# Refining a two-helix minibinder against PilT

The target is the twitching motility protein PilT from Lachnospiraceae, or possibly one domain of it. The site spans a greasy helix at its amino terminus, the loop that follows, and a neighboring patch of polar and acidic residues.

Target sequence: MLLINKLFILILKEGFTMVNIVCGEKGKGKTKVILEKANEAVKTSGGNVVFLDKDLAHMYELNNKIRLINVKDFFVANSSEFVGFICGIVSQDHDLEAIFLDSFLKISCTDKDTMKPVLDKIIQVADKYSVDIILSLSVKSEDVPEEYKHNVLVSL

Starting binder, 70 residues: NEREEKDKKTKKKFLSQLDKLAEVAKEQLKILREEKASKEEVKIIIAFIIAQAKKQYKVYVNRLKRRRLQ

Here is the predicted structure of the unmutated complex.
Amino acid sequence: MLLINKLFILILKEGFTMVNIVCGEKGKGKTKVILEKANEAVKTSGGNVVFLDKDLAHMYELNNKIRLINVKDFFVANSSEFVGFICGIVSQDHDLEAIFLDSFLKISCTDKDTMKPVLDKIIQVADKYSVDIILSLSVKSEDVPEEYKHNVLVSL
Amino acid sequence: NEREEKDKKTKKKFLSQLDKLAEVAKEQLKILREEKASKEEVKIIIAFIIAQAKKQYKVYVNRLKRRRLQ
């Protein structure tokens, strides 16, 4: 396969993936991007949009139709509990179309070395239930697992 | 009714994604012709585009199905 074809396939995948990553080091503007994406999504969505964060600091920057959840209010203390929390949101809302995960490493209780198994499960959930999942990830694009580099929508 | 409005938006989003995929497919096929890609390379790219269209249809159908479970 030509190198140009490999690049084009990757570009096509980026446009149509269920899970999208906004990555960049702390302070590079990831939160602004994910807030903009959430507000865009709710305008065009036929289903519900949920936004998970480590606090409620961005409450007034989100369209009021978006359900903002402070994950820390719900005793999520490890990555397994985080995955269960996501599955709980999905299972109770049959009209869920999109989940936005701000501060992913913080709310999932992972770091760049432990996030891959959680990303693996996030992918499975998104695909099985046809839910778009957008997450902000405080790492450089080089630190995104190789198999998920094509899921990076924005690198800041 | 409310469900009918939601179904219309869900369909509109699906059709918009297909339109976007069609435009990407046109550009990909143009590039393949200009680069004189092999028959096998063209087959792989076409199969991938078709798989993406089928994926978008499955997402659309599944969203309608799940909405009915409420």

Every complex described here is modeled, and every binding outcome is a prediction rather than a measurement. Each design makes replacements in the template, the best binder so far. Residues belong to the binder unless identified as the target's.

## 1. Glu27Pro

Glu27, in the first helix, has no consistent target contact. Glu27Pro seems, in the model, to matter little for binding, so the template stays. Pro27 also makes no steady contact, although nearby contacts rearrange. Proline usually strains a helix, and the contacts do not explain why it is tolerated here.

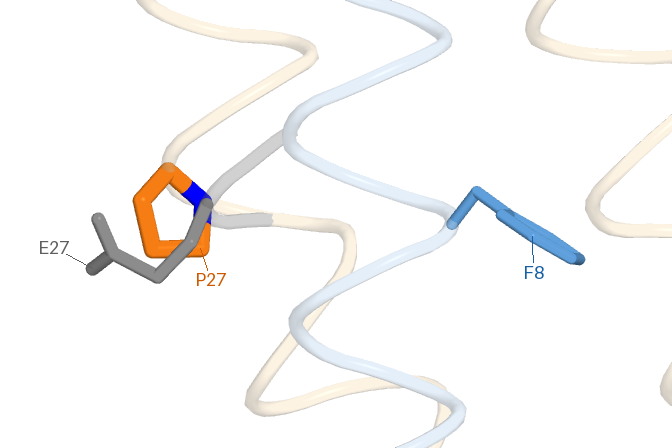
Glu27Pro near target Phe8, with the old side chain gray, the new one orange and target residues blue. These views use one predicted model apiece and draw its polar contacts as dashes; a bond that most other predictions lack is treated as absent in the text.

## 2. Arg63Met

Arg63, in the second helix, forms salt bridges with target Glu97 and Asp132 and hydrogen-bonds to the backbone of target Ser130. With Arg63Met, predicted binding deteriorates, and the template is kept. The binder shifts, leaving methionine against target Asp95, Leu96 and Glu97. A neutral side chain probably cannot compensate for the lost charge pairing.

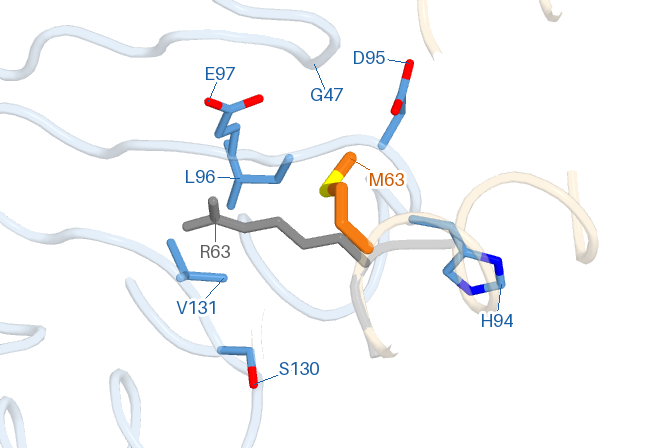
Arg63Met with target Asp95, Leu96, Glu97 and Ser130.

## 3. Lys6Asn + Lys20Phe + Ile44Phe + Asn62Leu

Lys6 pairs with target Asp95, Lys20 lies against target Phe16, Ile44 has no regular partner, and Asn62 hydrogen-bonds to target Lys128 and Ser130. With these replacements, binding is expected to weaken sharply, so none is kept. The phenylalanines find contacts, but Asn6 loses the salt bridge and Leu62 the hydrogen bonds. Those polar losses may outweigh the added packing, though no single replacement can be blamed.

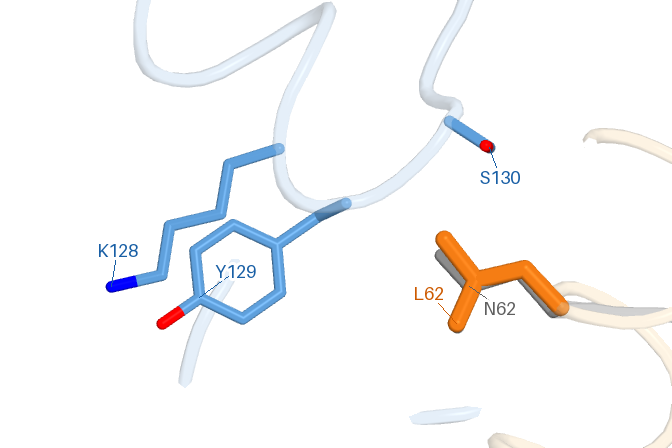
Asn62Leu with target Lys128, Tyr129 and Ser130.

## 4. Lys20Asp + Gln28Ala + Ile45Met + Leu69Ile

Lys20, Gln28, Ile45 and Leu69 touch target Phe16, Phe8, Asn5 and His94, respectively. Weaker binding is computed for this combination, and the template stands. The binder moves, Met45 reaches target Leu7 and Ile11, and Ala28 only grazes the target helix. Asp20 and Ile69 retain their partners. An acid at position 20, near target Glu14, might be unfavorable, but it is not tested alone.

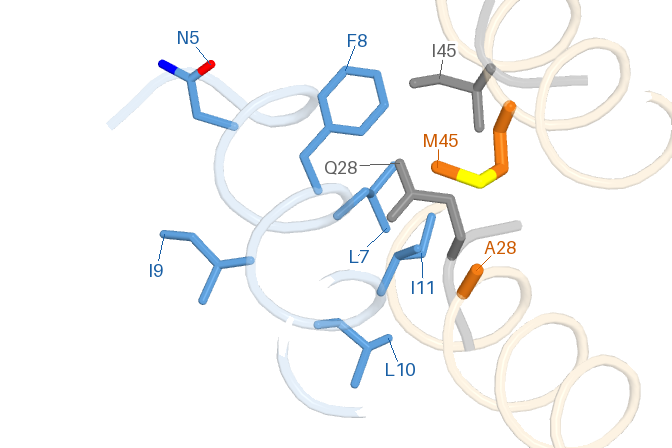
Ile45Met and Gln28Ala with target Asn5, Leu7, Phe8 and Ile11.

## 5. Val59Ile

Val59, in the second helix, brushes target Met18 and Ser130. By the model's reckoning, Val59Ile binds about as well as the template, which remains in place. Isoleucine sits more firmly against target Met18, but contacts are both gained and lost elsewhere, perhaps leaving no net benefit.

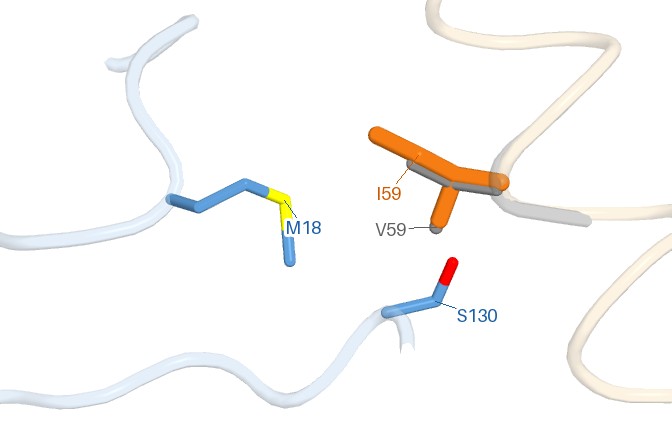
Val59Ile with target Met18 and Ser130.

## 6. Val24Leu

Val24, in the first helix, rests against target Phe8 and Leu12. The predicted binding of Val24Leu is stronger than the template's, and it becomes the new template. Leucine meets target Ile11 and Phe16, while Gln17 and Gln56 also gain contact with target Phe16. The longer side chain probably fits better where the target's greasy helix gives way to its loop.

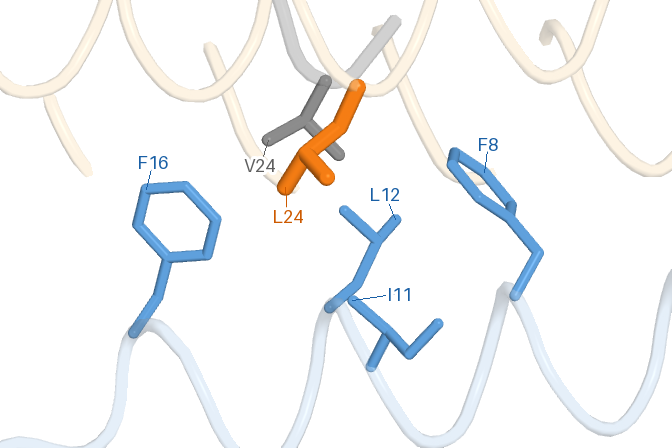
Val24Leu with target Phe8, Ile11, Leu12 and Phe16.

## 7. Glu41Val + Arg63His + Arg66Gln + Arg67Asn

Glu41 touches the target's first residues. Arg63 and Arg67 pair with target Asp132 and Asp95, while Arg66 hydrogen-bonds to the backbone of target Val90 and Asp93. This set seems to hurt modeled binding badly and is discarded. The model cannot place the binder reliably, so new contacts are unknown. Stripping arginines from opposite an acidic patch is a plausible cause.

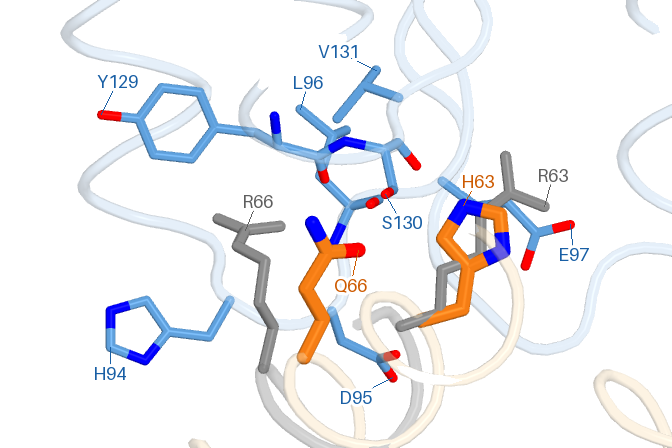
Arg66Gln and Arg63His, overlaid on the template's pose, with target His94, Asp95, Glu97 and Ser130.

## 8. Lys9Leu + Lys20Tyr + Gln52Tyr + Arg66His

Lys9 lies along target Ser45 and Gly46, Lys20 and Gln52 touch target Phe16, and Arg66 bonds to the target backbone. Relative to the template, predicted binding deteriorates greatly, and nothing carries forward. Leu9 makes only glancing contact, both tyrosines leave target Phe16, and His66 lacks the bonds to target Val90 and Asp93. Both ends of the interface are disturbed, so the blame may be shared.

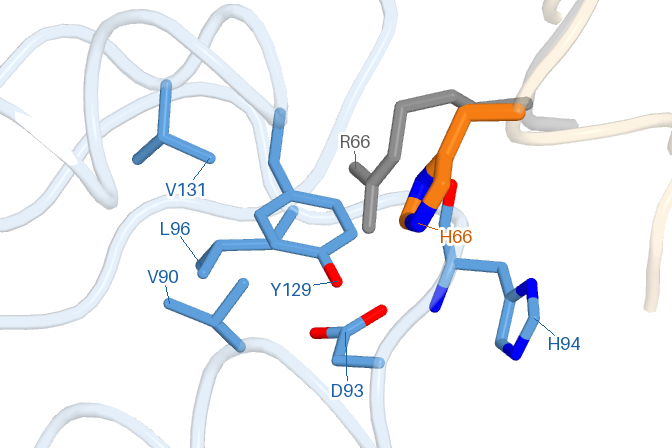
Arg66His with target Val90, Asp93, His94 and Tyr129.

## 9. Ile44Glu

Ile44, early in the second helix, has no lasting target contact. When Ile44Glu is applied, predicted binding is essentially unchanged, as is the template. Glutamate just skims target Met1, suggesting that this position is peripheral enough to accept a charge.

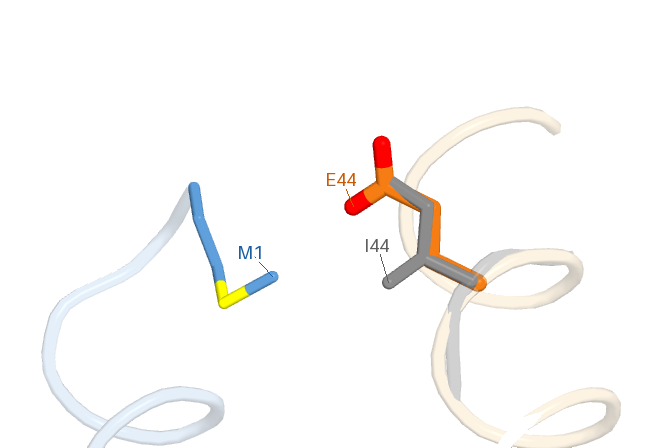
Ile44Glu with target Met1.

## 10. Thr10Pro + Lys13Arg + Gln28Arg + Glu41Gln

Thr10 lightly touches target Gly46 and Glu97, and Lys13 pairs with target Glu97 and Asp132. Gln28 hydrogen-bonds to target Ile4 and Asn5, and Glu41 to target Met1. Much weaker binding is computed, so the template is retained. No dependable binding arrangement emerges. Proline might distort the helix near the acidic patch, or Arg28 might crowd the greasy surface, but these effects cannot be separated.

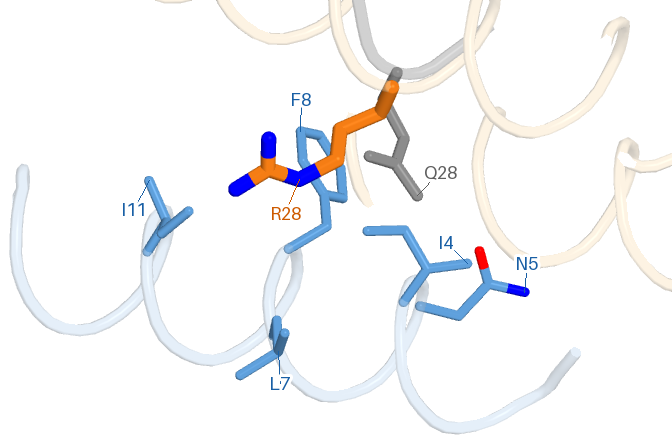
Gln28Arg, overlaid on the template's pose, with target Ile4, Asn5, Leu7 and Phe8.

## 11. Arg67Glu

Arg67, late in the second helix, forms a salt bridge with target Asp95 and hydrogen-bonds to the backbone of target Gly46. The model rates Arg67Glu a far weaker binder than the template, and it is dropped. Glutamate puts a negative charge beside target Asp95, and the binder shifts. Turning attraction into repulsion is the likely cause.

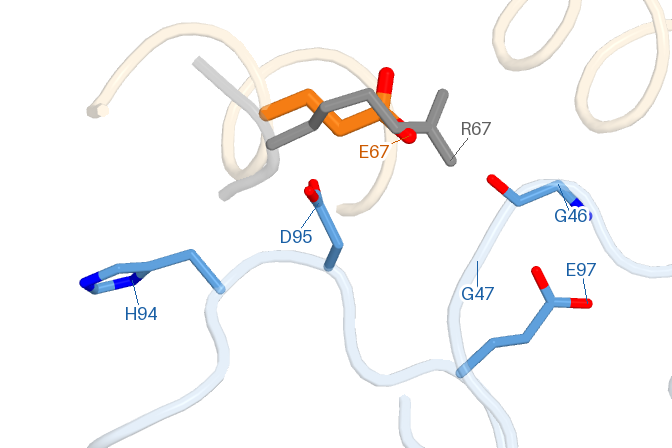
Arg67Glu with target Gly46, Asp95 and Glu97.

## 12. Gln28Ala + Ile44Glu + Ile45Met + Gln52Leu

Gln28 and Ile45 both contact target Asn5 and Phe8, Ile44 has no steady partner, and Gln52 touches target Phe16. This variant's predicted binding is stronger than the template's, so all four replacements carry forward.

Met45 lies against target Ile4, Leu7 and Phe8, Glu44 against target Ile4 and Phe8, and Leu52 against target Leu12 and Phe16. Small Ala28 makes little contact but may leave room for closer hydrophobic packing. Credit belongs to the combination: Ile44Glu alone has little predicted effect, and Gln28Ala + Ile45Met also appears in the less favorable design 4.

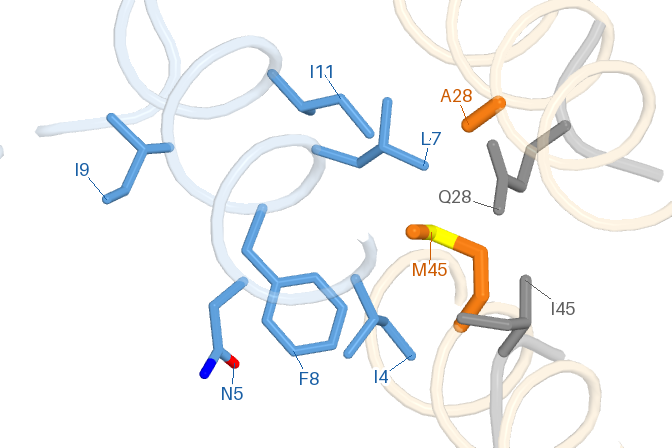
Ile45Met and Gln28Ala with target Ile4, Leu7, Phe8 and Ile11.

## 13. Ile31Leu

Ile31, in the first helix, sits against target Leu3 and Leu7. Ile31Leu seems to make little difference to modeled binding and is not adopted. Leucine touches those partners more lightly, while neighboring Leu32 gains target Ile4, which may compensate.

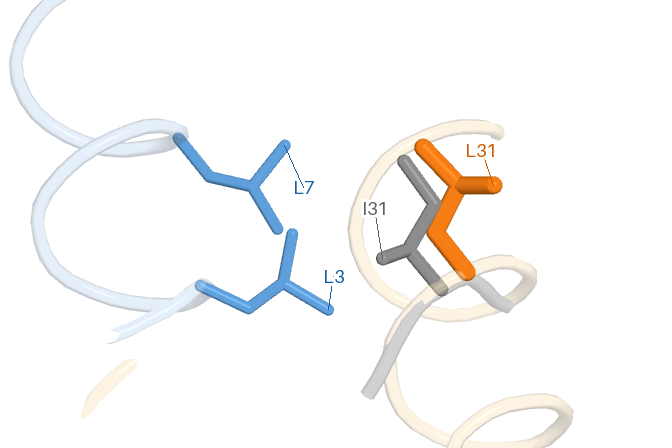
Ile31Leu with target Leu3 and Leu7.

## 14. Asn62Gln

Asn62 hydrogen-bonds to target Ser130 and the backbone of target Lys128. With Asn62Gln, predicted binding holds about level, and the template stays. Glutamine keeps the backbone bond and trades the other for contact with target Tyr129. Either amide appears to suit this spot.

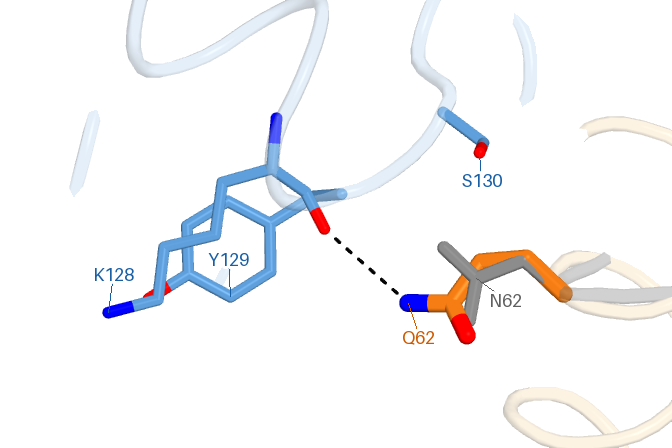
Asn62Gln with target Lys128, Tyr129 and Ser130.

## 15. Leu32His

Leu32, late in the first helix, nestles against target Leu3 and Leu7. With Leu32His, binding is expected to weaken greatly, so leucine is retained. Histidine finds no stable contact, and Gln17 and Lys20 lose hydrogen bonds to the target backbone. A polar ring probably suits these leucines poorly, loosening the fit farther along the helix.

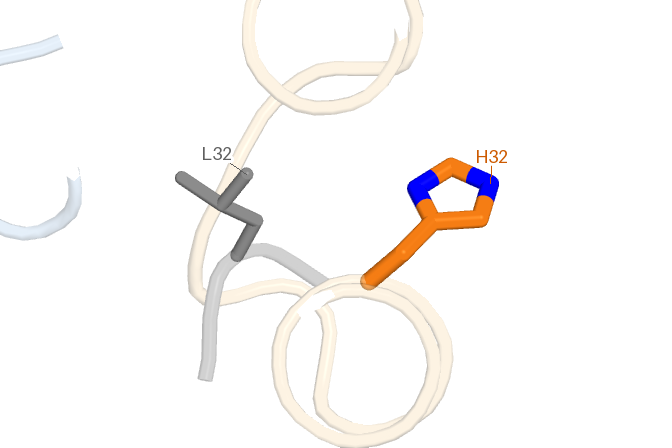
Leu32His, with the template overlaid on the new pose and no target residue close enough to draw.

## 16. Leu69Thr

Leu69, near the binder's end, leans on target His94 and hydrogen-bonds to it through its own backbone. Roughly unaltered binding is computed for Leu69Thr, leaving the template as it is. Threonine preserves the backbone bond and swaps packing for side-chain hydrogen bonding, apparently an even exchange.

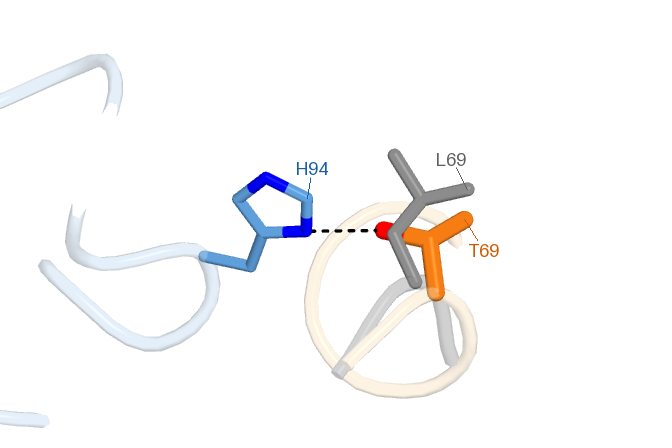
Leu69Thr with target His94.

## 17. Leu21Met + Glu44Phe + Phe48Gly + Gln56Asp

Leu21 and Gln56 touch target Phe16, Glu44 meets target Ile4 and Phe8, and Phe48 covers target Phe8, Ile11 and Leu12. By the model's reckoning, this variant is far weaker than the template, and it is set aside. Its placement is too uncertain to assign contacts. Phe48Gly is a reasonable but unproven suspect, since glycine removes a large hydrophobic surface and tends to destabilize helices.

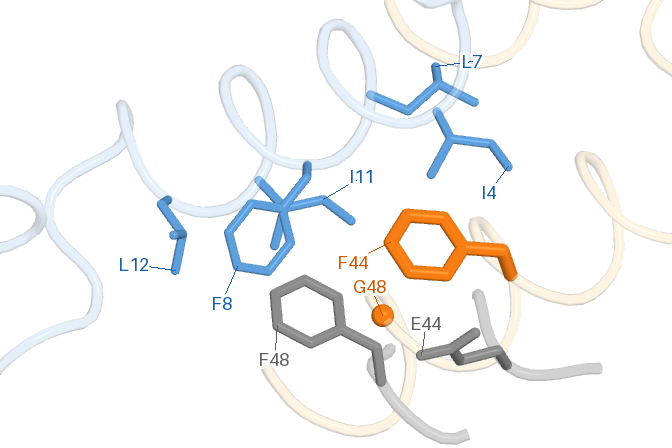
Glu44Phe and Phe48Gly with target Ile4, Phe8, Ile11 and Leu12.

## What this target wants from a binder

The best overall is design 12, carrying Val24Leu + Gln28Ala + Ile44Glu + Ile45Met + Gln52Leu. It is predicted to bind far better than the starting binder, with a confidently modeled interface.

Final binder: NEREEKDKKTKKKFLSQLDKLAELAKEALKILREEKASKEEVKEMIAFIIALAKKQYKVYVNRLKRRRLQ

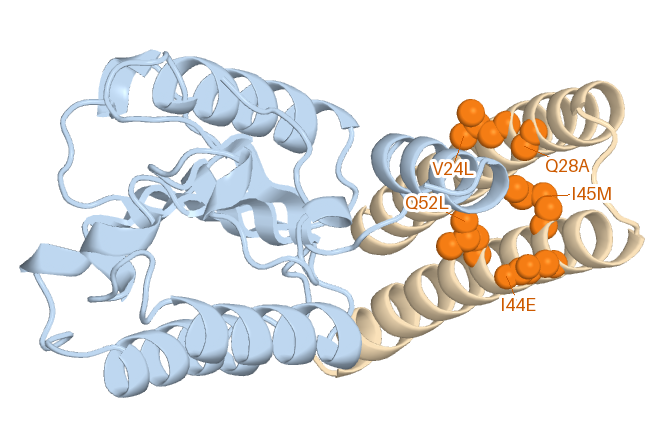
The final complex, with the target pale blue, the binder pale orange and side chains that differ from the start as orange spheres.

The predictions favor hydrophobic side chains along the target's first helix and its Phe16. Leu24 and Leu32 have support from single replacements. Leu21, Ile31, Met45, Phe48 and Leu52 complete this surface, with small Ala28 alongside, though their individual contributions are less certain.

Opposite target Asp95, Glu97 and Asp132, the predictions favor positive charge, most clearly Arg63 and Arg67, accompanied by Lys6 and Lys13. Arg66 and an amide at position 62 supply hydrogen bonds to the target backbone. Positions 27, 44, 59 and 69 tolerate the single replacements tried.

The predictions argue against an acid at position 67, methionine in place of Arg63, and a polar ring at position 32. Less directly, they discourage removing the Phe48 ring or trading polar interactions for extra packing.